The binding site on this SnoaL-like domain-containing protein from Chloroflexota posed a mixed chemical problem. Its nonpolar side chains invited burial, but they shared the surface with acidic groups, which are costly to shield from water without a polar partner.

The target sequence: MRPSLAWALILLLLPAGCAGRPDDRAAILDLLRQEAQGVVAQDLGALMVLWAEDAVVTDAAHTPDDPSDDLVWRGRDAIRDRYVHLVFPGGAKEAGPLDVRIEVRGDRATAWSTTHIGEEIAPGGDRWTFVRRGGRWLLESLTYNLEPPP

The starting nanobody: QVQLQQSGGGLVQAGGSLRLSCAASGRTPYVPVMGWFRQAPGKEREFVGGIRIRSGITTYADSVRGRFTISRDDAKATVYLQMNSLKPEDTAVYYCATKLGPGYSLALEKMTIWGQGTQVTVSS

Backbone model:
Amino acid sequence: MRPSLAWALILLLLPAGCAGRPDDRAAILDLLRQEAQGVVAQDLGALMVLWAEDAVVTDAAHTPDDPSDDLVWRGRDAIRDRYVHLVFPGGAKEAGPLDVRIEVRGDRATAWSTTHIGEEIAPGGDRWTFVRRGGRWLLESLTYNLEPPP
Amino acid sequence: QVQLQQSGGGLVQAGGSLRLSCAASGRTPYVPVMGWFRQAPGKEREFVGGIRIRSGITTYADSVRGRFTISRDDAKATVYLQMNSLKPEDTAVYYCATKLGPGYSLALEKMTIWGQGTQVTVSS
């Protein structure tokens, strides 16, 4: 008894359309690298093309169980203002999340990482989300300062 | 630019109390932390304590824990260091400091904006 070619074609279509692929992980890691490089270079143009139009950045203020004290920047304009008024004045000479763990599900992904901005290293500090739109992965959200105080 | 103006300090006898103030002014939308540091003559500047501005969570060096308290008056954009049970070893110039950027580190090398310093002298 031999499986038909139609069955093989159906199976190939399902994995390719619904599951993450090895190049998805590499593209997401490259997104995070570009964000880090843009922060160090203070290259606003390079940074803003990485974010989805409806993206959100949240500062959890080290109180992950209490969202009432969070700071939230919604949309590209607010995120641009955050880079200009908060991030760039910090003057980080090196950046880039460490120990990145990525889970991909279709056209969405989540990453967890150790915060790394200059000499600041904070395990468990970052949660990123990503969306693929028009064949490109974009930053959808960042929540940072997630680790509780000691 | 954020600027920090300190006030308070002076001469006090051992066992006494003082309150230092650090008022922030400027155009930045917020600073994430405020730290207190001190430097005794001939010694390196050291961390005393700090506060995370939004949450109010405080951290203290072991040498001052239980004796010093940090608080904030949101209406005045001012952070206070209440120093109780003062010892001659607390004699130093006290500095408030903050940083720009998104992190909450209170590490001395992260501080980029410093107050002018306030002398505290504790006599025996």

Structures and outcomes alike were computed rather than measured, with each effect judged by comparing predicted interfaces. Each round mutated the working design, the best nanobody so far, and was compared with it. Numbering is sequential along each chain, not by an antibody scheme.

## Round 1: Position 101

The nanobody received asparagine in place of Gly101, a CDR3 residue whose backbone hydrogen-bonded to that of target Leu86. The mutation was expected to hurt and was dropped. No reliable binding pose emerged, perhaps because this spot needed glycine's small size or backbone freedom.

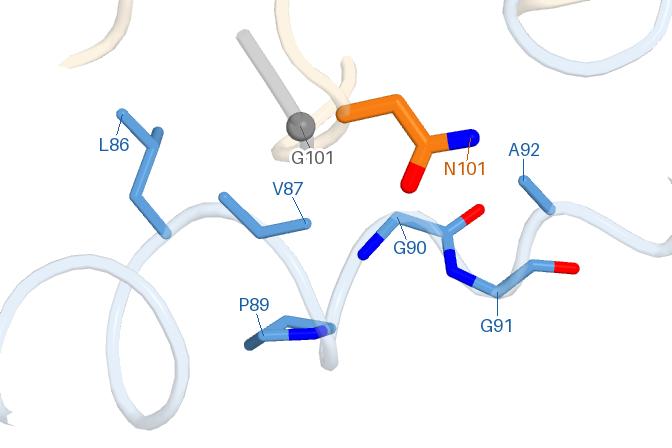
Asparagine (orange) in place of Gly101 (gray), overlaid on the earlier pose near target Leu86 and Gly90 (blue). Dashes in these pictures mark polar contacts in a single prediction; the discussion ignores those that don't recur across predictions.

## Round 2: Position 30

In CDR1, phenylalanine in place of Tyr30 removed the hydroxyl from a ring lying against target Leu71, Trp73 and Leu86. Little change was expected, so tyrosine stayed. The new ring met target His85 and Leu86, and although some contacts elsewhere lapsed, the hydroxyl seemed dispensable.

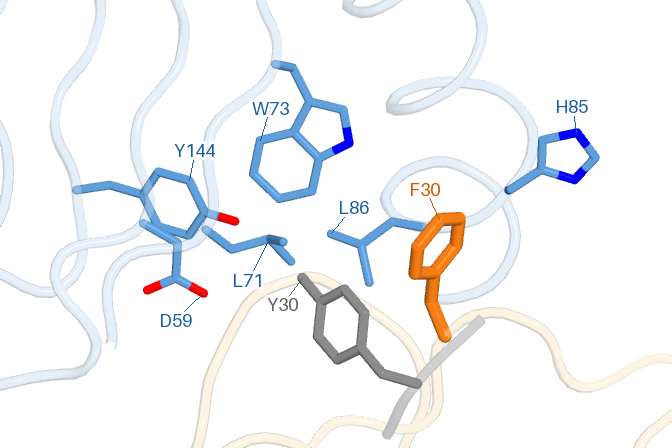
Phenylalanine in place of Tyr30, with target Leu71, Trp73, His85 and Leu86.

## Round 3: Position 105

Alanine went in place of Ser105, a CDR3 residue that only grazed target Glu120. The predicted effect was neutral, and serine remained. Alanine grazed the same residue, while binder Tyr104 lost its backbone hydrogen bond to it, apparently at little cost.

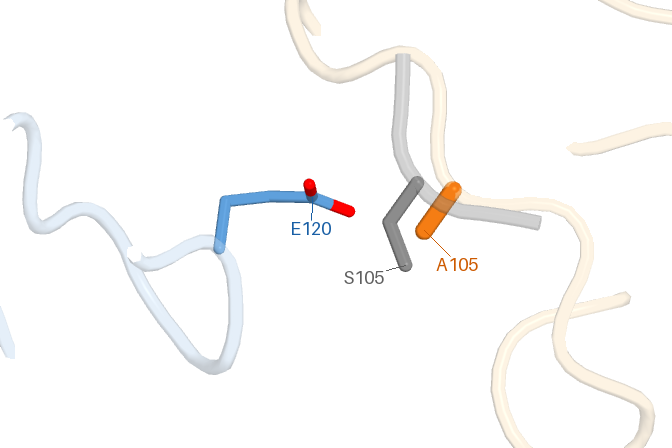
Alanine in place of Ser105, with target Glu120.

## Round 4: Positions 57 and 101

Leucine in place of Ile57, which rested on target Pro149 from CDR2, came with arginine in place of Gly101, the backbone partner of target Leu86. The pair was expected to hurt and was discarded. It gave no dependable pose. Round 1 cast suspicion on losing glycine, though leucine could not be cleared.

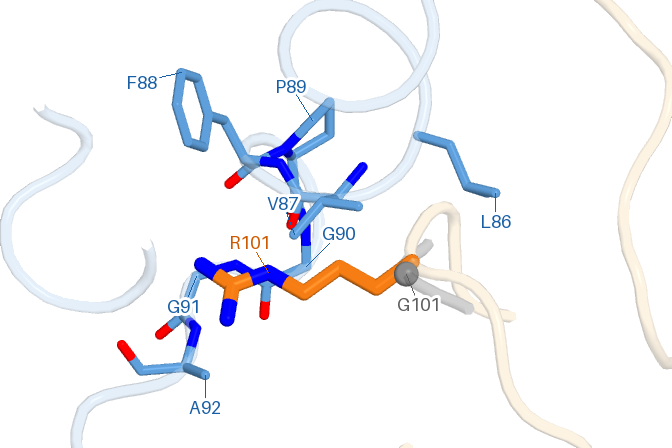
Arginine in place of Gly101, overlaid on the earlier pose near target Leu86, Phe88 and Pro89.

## Round 5: Position 101

Alanine in place of Gly101 added just a methyl group beside the backbone bond to target Leu86. This was expected to hurt, and glycine stayed. The complex could not be modelled with confidence, suggesting that even a minimal side chain crowded the contact or altered the loop.

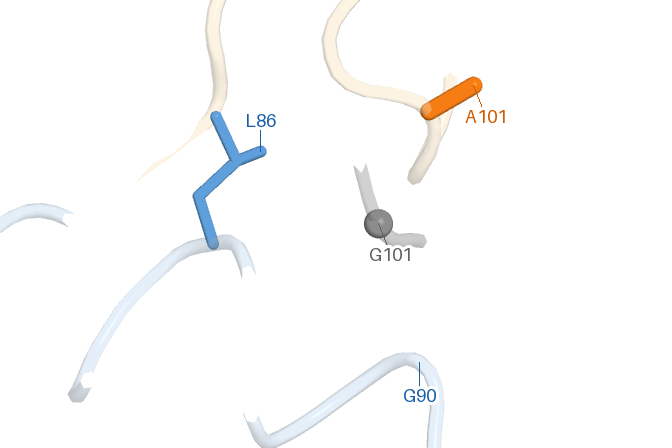
Alanine in place of Gly101, with target Leu86 and Gly90.

## Round 6: Positions 30 and 102

Histidine went in place of Tyr30, which touched target Leu71, Trp73 and Leu86, and serine in place of CDR3's Pro102, which touched target Ile117 and Tyr144 and bonded through its backbone to Asn145. Together they were expected to hurt, and neither was kept. The pose became uncertain. Both mutations made nonpolar contacts more polar, so either could have been responsible.

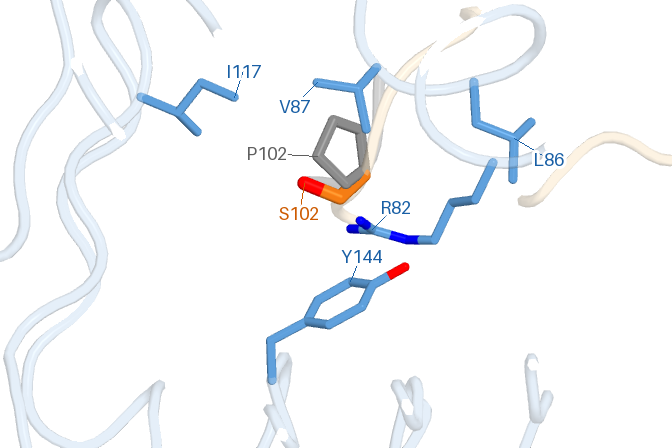
Serine in place of Pro102, with target Leu86, Ile117 and Tyr144.

## Round 7: Positions 104 and 109

CDR3 took lysine in place of both Tyr104 and Glu109. The tyrosine had hydrogen-bonded to target Asp59, packed against Asp59, Ala61, His62 and Asn145, and made a backbone bond to Glu120. The glutamate had sat near the like charge of target Glu119.

The combination was expected to hurt and was set aside. No convincing pose formed. Positive charge might suit an acidic surface, but probably could not make up for the tyrosine's fit.

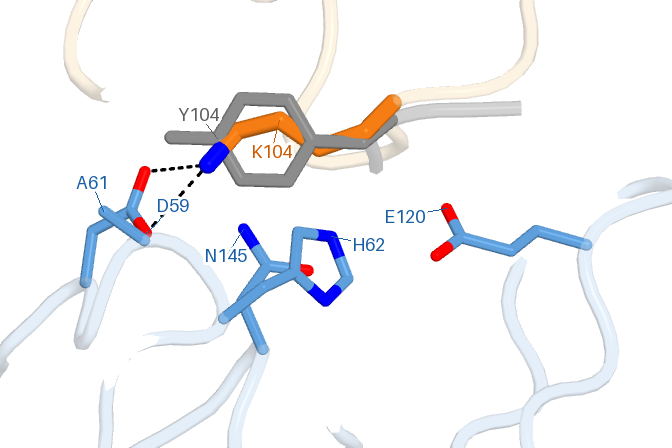
Lysine in place of Tyr104, with target Asp59, His62 and Asn145.

## Round 8: Position 104

Phenylalanine in place of Tyr104 preserved the ring but removed the hydroxyl that bonded to target Asp59. The loss was expected to hurt, so tyrosine remained. With no trustworthy pose to inspect, the simplest inference was that this hydroxyl helped anchor the loop.

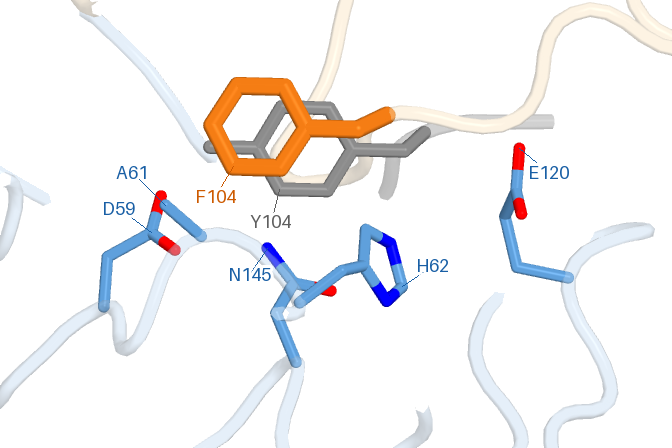
Phenylalanine in place of Tyr104, with target Asp59, Ala61 and His62.

## Round 9: Positions 57 and 103

Arginine in place of Ile57, which lay against target Pro149, accompanied methionine in place of CDR3's Gly103, which skimmed target Glu120. The pair was expected to help and entered the working design.

Arg57 only brushed target Thr63 and Pro149, whereas Met103 packed against target Thr115, Ile117 and Glu120. Binder Lys99 gained a salt bridge to target Glu120 as Tyr104 lost its backbone bond there, and binder Glu109 no longer sat near target Glu119. Added packing and better charge pairing plausibly contributed, but neither mutation was tested alone.

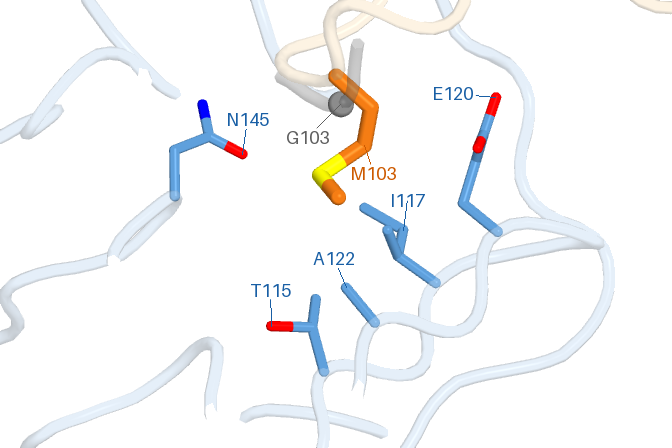
Methionine in place of Gly103, with target Thr115, Ile117 and Glu120.

## Round 10: Positions 102 and 103

Threonine went in place of Pro102, by then against target Leu86, Ile117 and Tyr144, and glycine in place of Met103, which covered target Thr115, Ile117 and Glu120. No clear difference was expected, and the working design stood.

Thr102 still touched target Leu86 and Tyr144, and both new residues hydrogen-bonded to target Glu120. Those bonds may have offset the loss of packing, of the Lys99 salt bridge and of the Gly101 backbone bond.

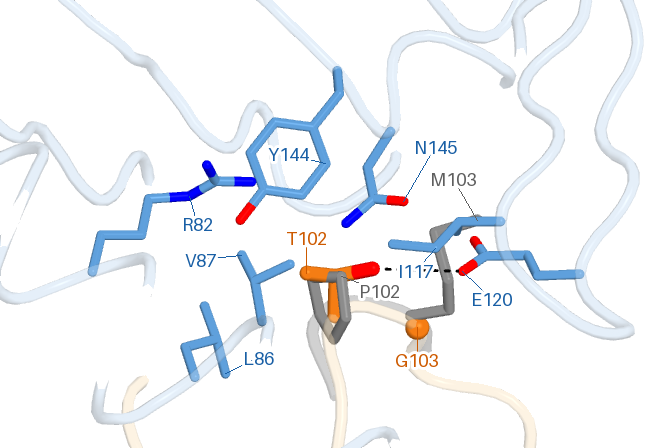
Threonine and glycine in place of Pro102 and Met103, with target Leu86, Glu120 and Tyr144.

## Round 11: Positions 100 and 101

Methionine in place of Leu100, CDR3's contact with target Pro89, was paired with threonine in place of Gly101, which bonded to target Leu86. This was expected to hurt badly and was rejected. No credible pose remained. A branched side chain at 101 was the likelier culprit, given earlier rounds, although methionine may have added to the damage.

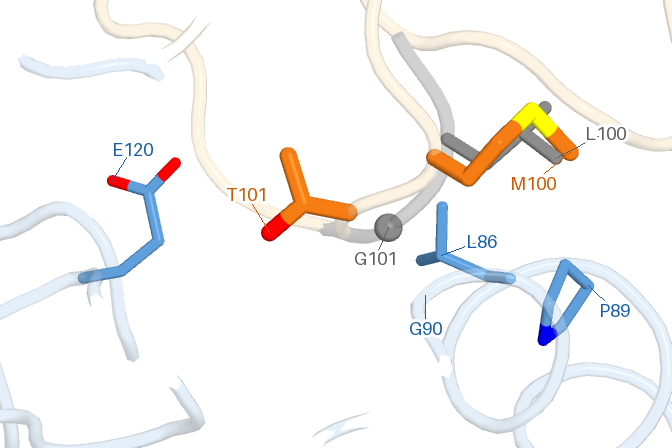
Methionine and threonine in place of Leu100 and Gly101, with target Leu86 and Pro89.

## Round 12: Positions 57 and 105

Asparagine went in place of Arg57, lightly touching target Thr63 and Pro149, and aspartate in place of Ser105, lightly touching target Glu120. Expected to hurt, the pair went no further. Asn57 made no lasting contact, while Asp105 still skimmed target Glu120. Removing positive charge and adding negative charge probably suited this acidic site poorly.

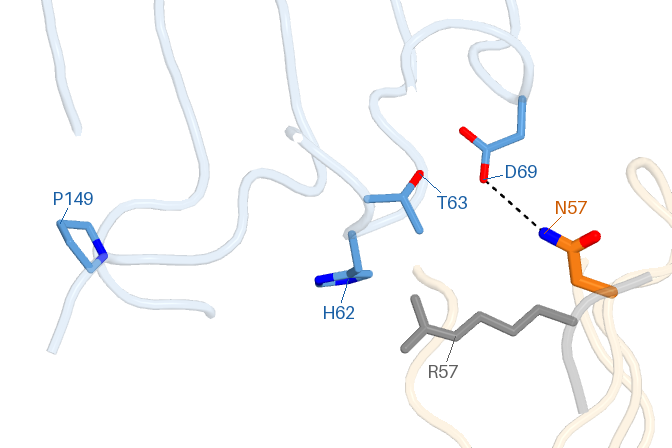
Asparagine in place of Arg57, with target Thr63, Asp69 and Pro149.

## Round 13: Position 110

Serine in place of Lys110 shortened a CDR3 side chain that hydrogen-bonded to the backbone of target Glu119. The mutation was expected to help and was carried forward. Ser110 merely brushed target Glu120, and binder Gly101 lost its backbone bond, so the contacts did not explain the gain.

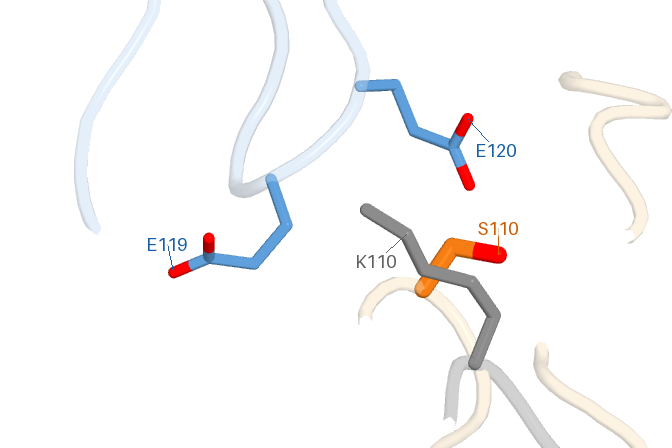
Serine in place of Lys110, with target Glu119 and Glu120.

## Round 14: Positions 32 and 110

Leucine in place of Pro32, a CDR1 residue without stable target contact, came with asparagine in place of Ser110, at the edge of target Glu120. Together they were expected to help, and both joined the working design. Leu32 settled against target Leu86 and Asn110 against target Glu120, while Arg57 loosened from target Thr63. Either new contact could have supplied the benefit.

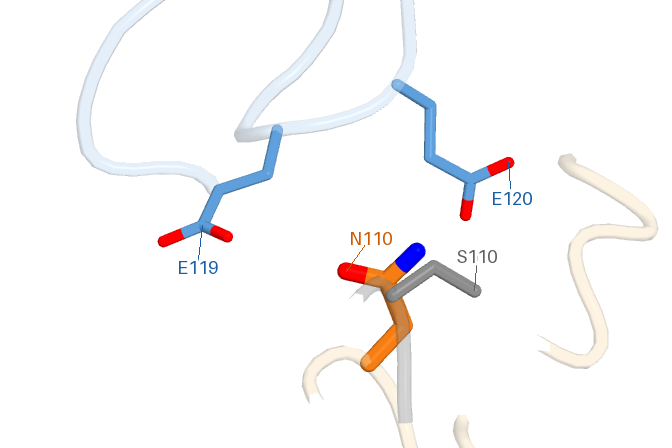
Asparagine in place of Ser110, with target Glu119 and Glu120.

## Round 15: Positions 57 and 102

Serine went in place of Arg57, which skimmed target His62, Thr63 and Pro149, and histidine in place of Pro102, nestled among target Leu86, Val87, Ile117 and Tyr144. The pair was expected to hurt and was dropped.

His102 kept proline's contacts, but Ser57 disengaged. Binder Leu32 left target Leu86, Arg52 lost a bond to target Ala61, and Glu109 again neared target Glu119, suggesting a wider disturbance of the fit.

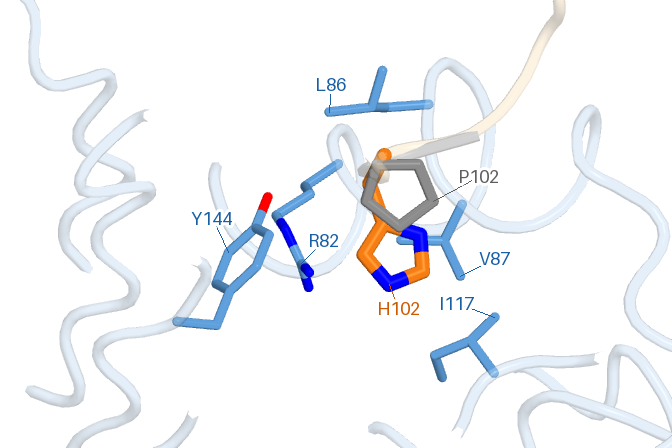
Histidine in place of Pro102, with target Leu86, Val87, Ile117 and Tyr144.

## Round 16: Positions 32 and 102

Isoleucine in place of Leu32 and alanine in place of Pro102 altered residues that both touched target Leu86. They were expected to hurt severely, and neither was retained. Ile32 made no steady contact. Ala102 kept the backbone bond to target Asn145 but packed only against Tyr144, so uncovering the nonpolar patch was the likely cost.

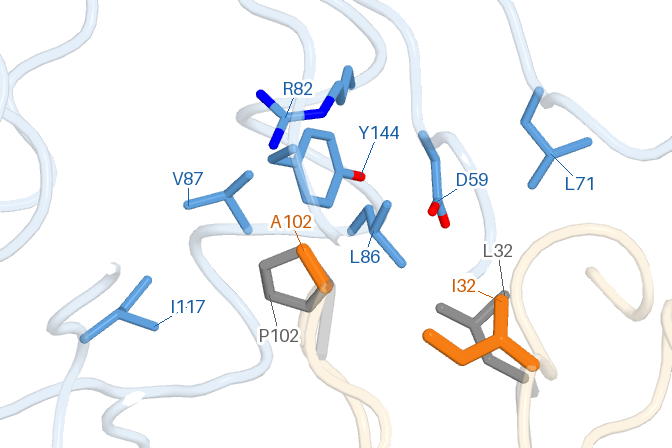
Alanine and isoleucine in place of Pro102 and Leu32, with target Leu86, Ile117 and Tyr144.

## Round 17: Positions 57 and 102

Isoleucine went in place of both Arg57, loosely beside target His62, Thr63 and Pro149, and Pro102, on the nonpolar patch. The variant was expected to hurt, leaving the working design unchanged. Ile57 just grazed target Thr63, Ile102 kept proline's contacts except target Val87, and Leu32 slipped off target Leu86. Shape at 102 or charge at 57 may have mattered more than hydrophobicity.

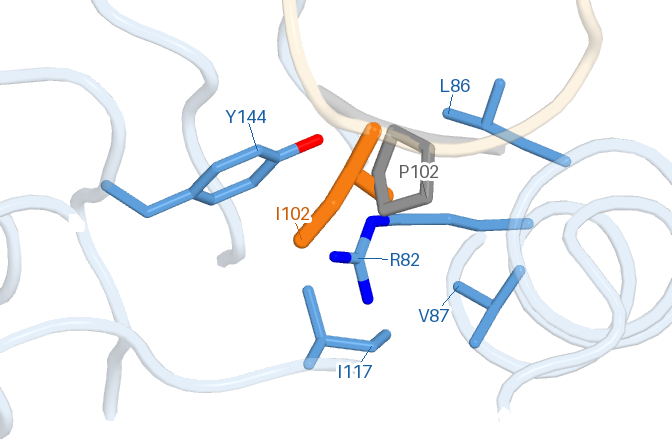
Isoleucine in place of Pro102, with target Leu86, Val87 and Ile117.

## Round 18: Positions 103 and 104

Glycine in place of Met103, which covered target Thr115, Ile117 and Glu120, accompanied arginine in place of Tyr104, which engaged target Asp59, Ala61, His62 and Asn145. These mutations were expected to hurt and were not adopted.

Arg104 formed a salt bridge with target Asp59 and touched Ala61, binder Ser55 met target Asp69, and Gly103 only skimmed the surface. The new contacts apparently did not repay the lost packing.

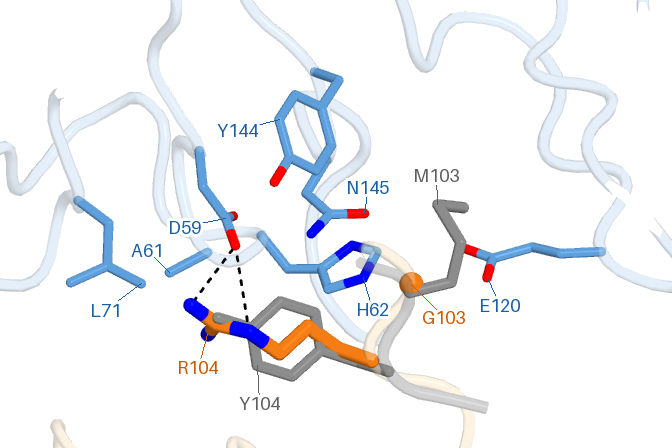
Arginine and glycine in place of Tyr104 and Met103, with target Asp59, Ala61 and Glu120.

## What the predictions favored

The best design came from round 14 and differed from the start by Leu32, Arg57, Met103 and Asn110. It was predicted to be far better than the starting nanobody, with moderate confidence in its interface.

Its sequence: QVQLQQSGGGLVQAGGSLRLSCAASGRTPYVLVMGWFRQAPGKEREFVGGIRIRSGRTTYADSVRGRFTISRDDAKATVYLQMNSLKPEDTAVYYCATKLGPMYSLALENMTIWGQGTQVTVSS

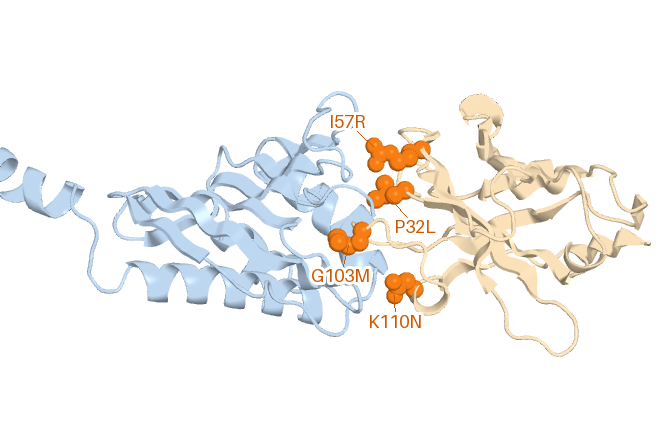
The final complex, with the target pale blue, the binder pale orange and side chains that differ from the start as orange spheres.

CDR3 carried most of the modelled interface. The predictions favored glycine at 101, whose backbone bond to target Leu86 was present in the final model, and tyrosine at 104, offering both a ring and a hydroxyl for target Asp59. Between them, proline at 102 fitted target Leu86, Val87, Ile117 and Tyr144, and methionine at 103 reached target Thr115 and Ile117, although threonine and glycine together did about as well.

Around this core, the favored design placed Tyr30 and Leu32 on target Leu86, Leu100 on target Pro89, and Arg52 against target Ala61 and His62. It met target Glu120 with positive Lys99 and neutral, polar Ser105 and Asn110. Arginine at 57 was retained, though its own contribution was never isolated.

The predictions argued against adding a side chain at 101 or removing the hydroxyl at 104. Less directly, paired mutations warned against thinning the packing around target Leu86, adding negative charge near target Glu120, or trading a well-fitted ring for a salt bridge.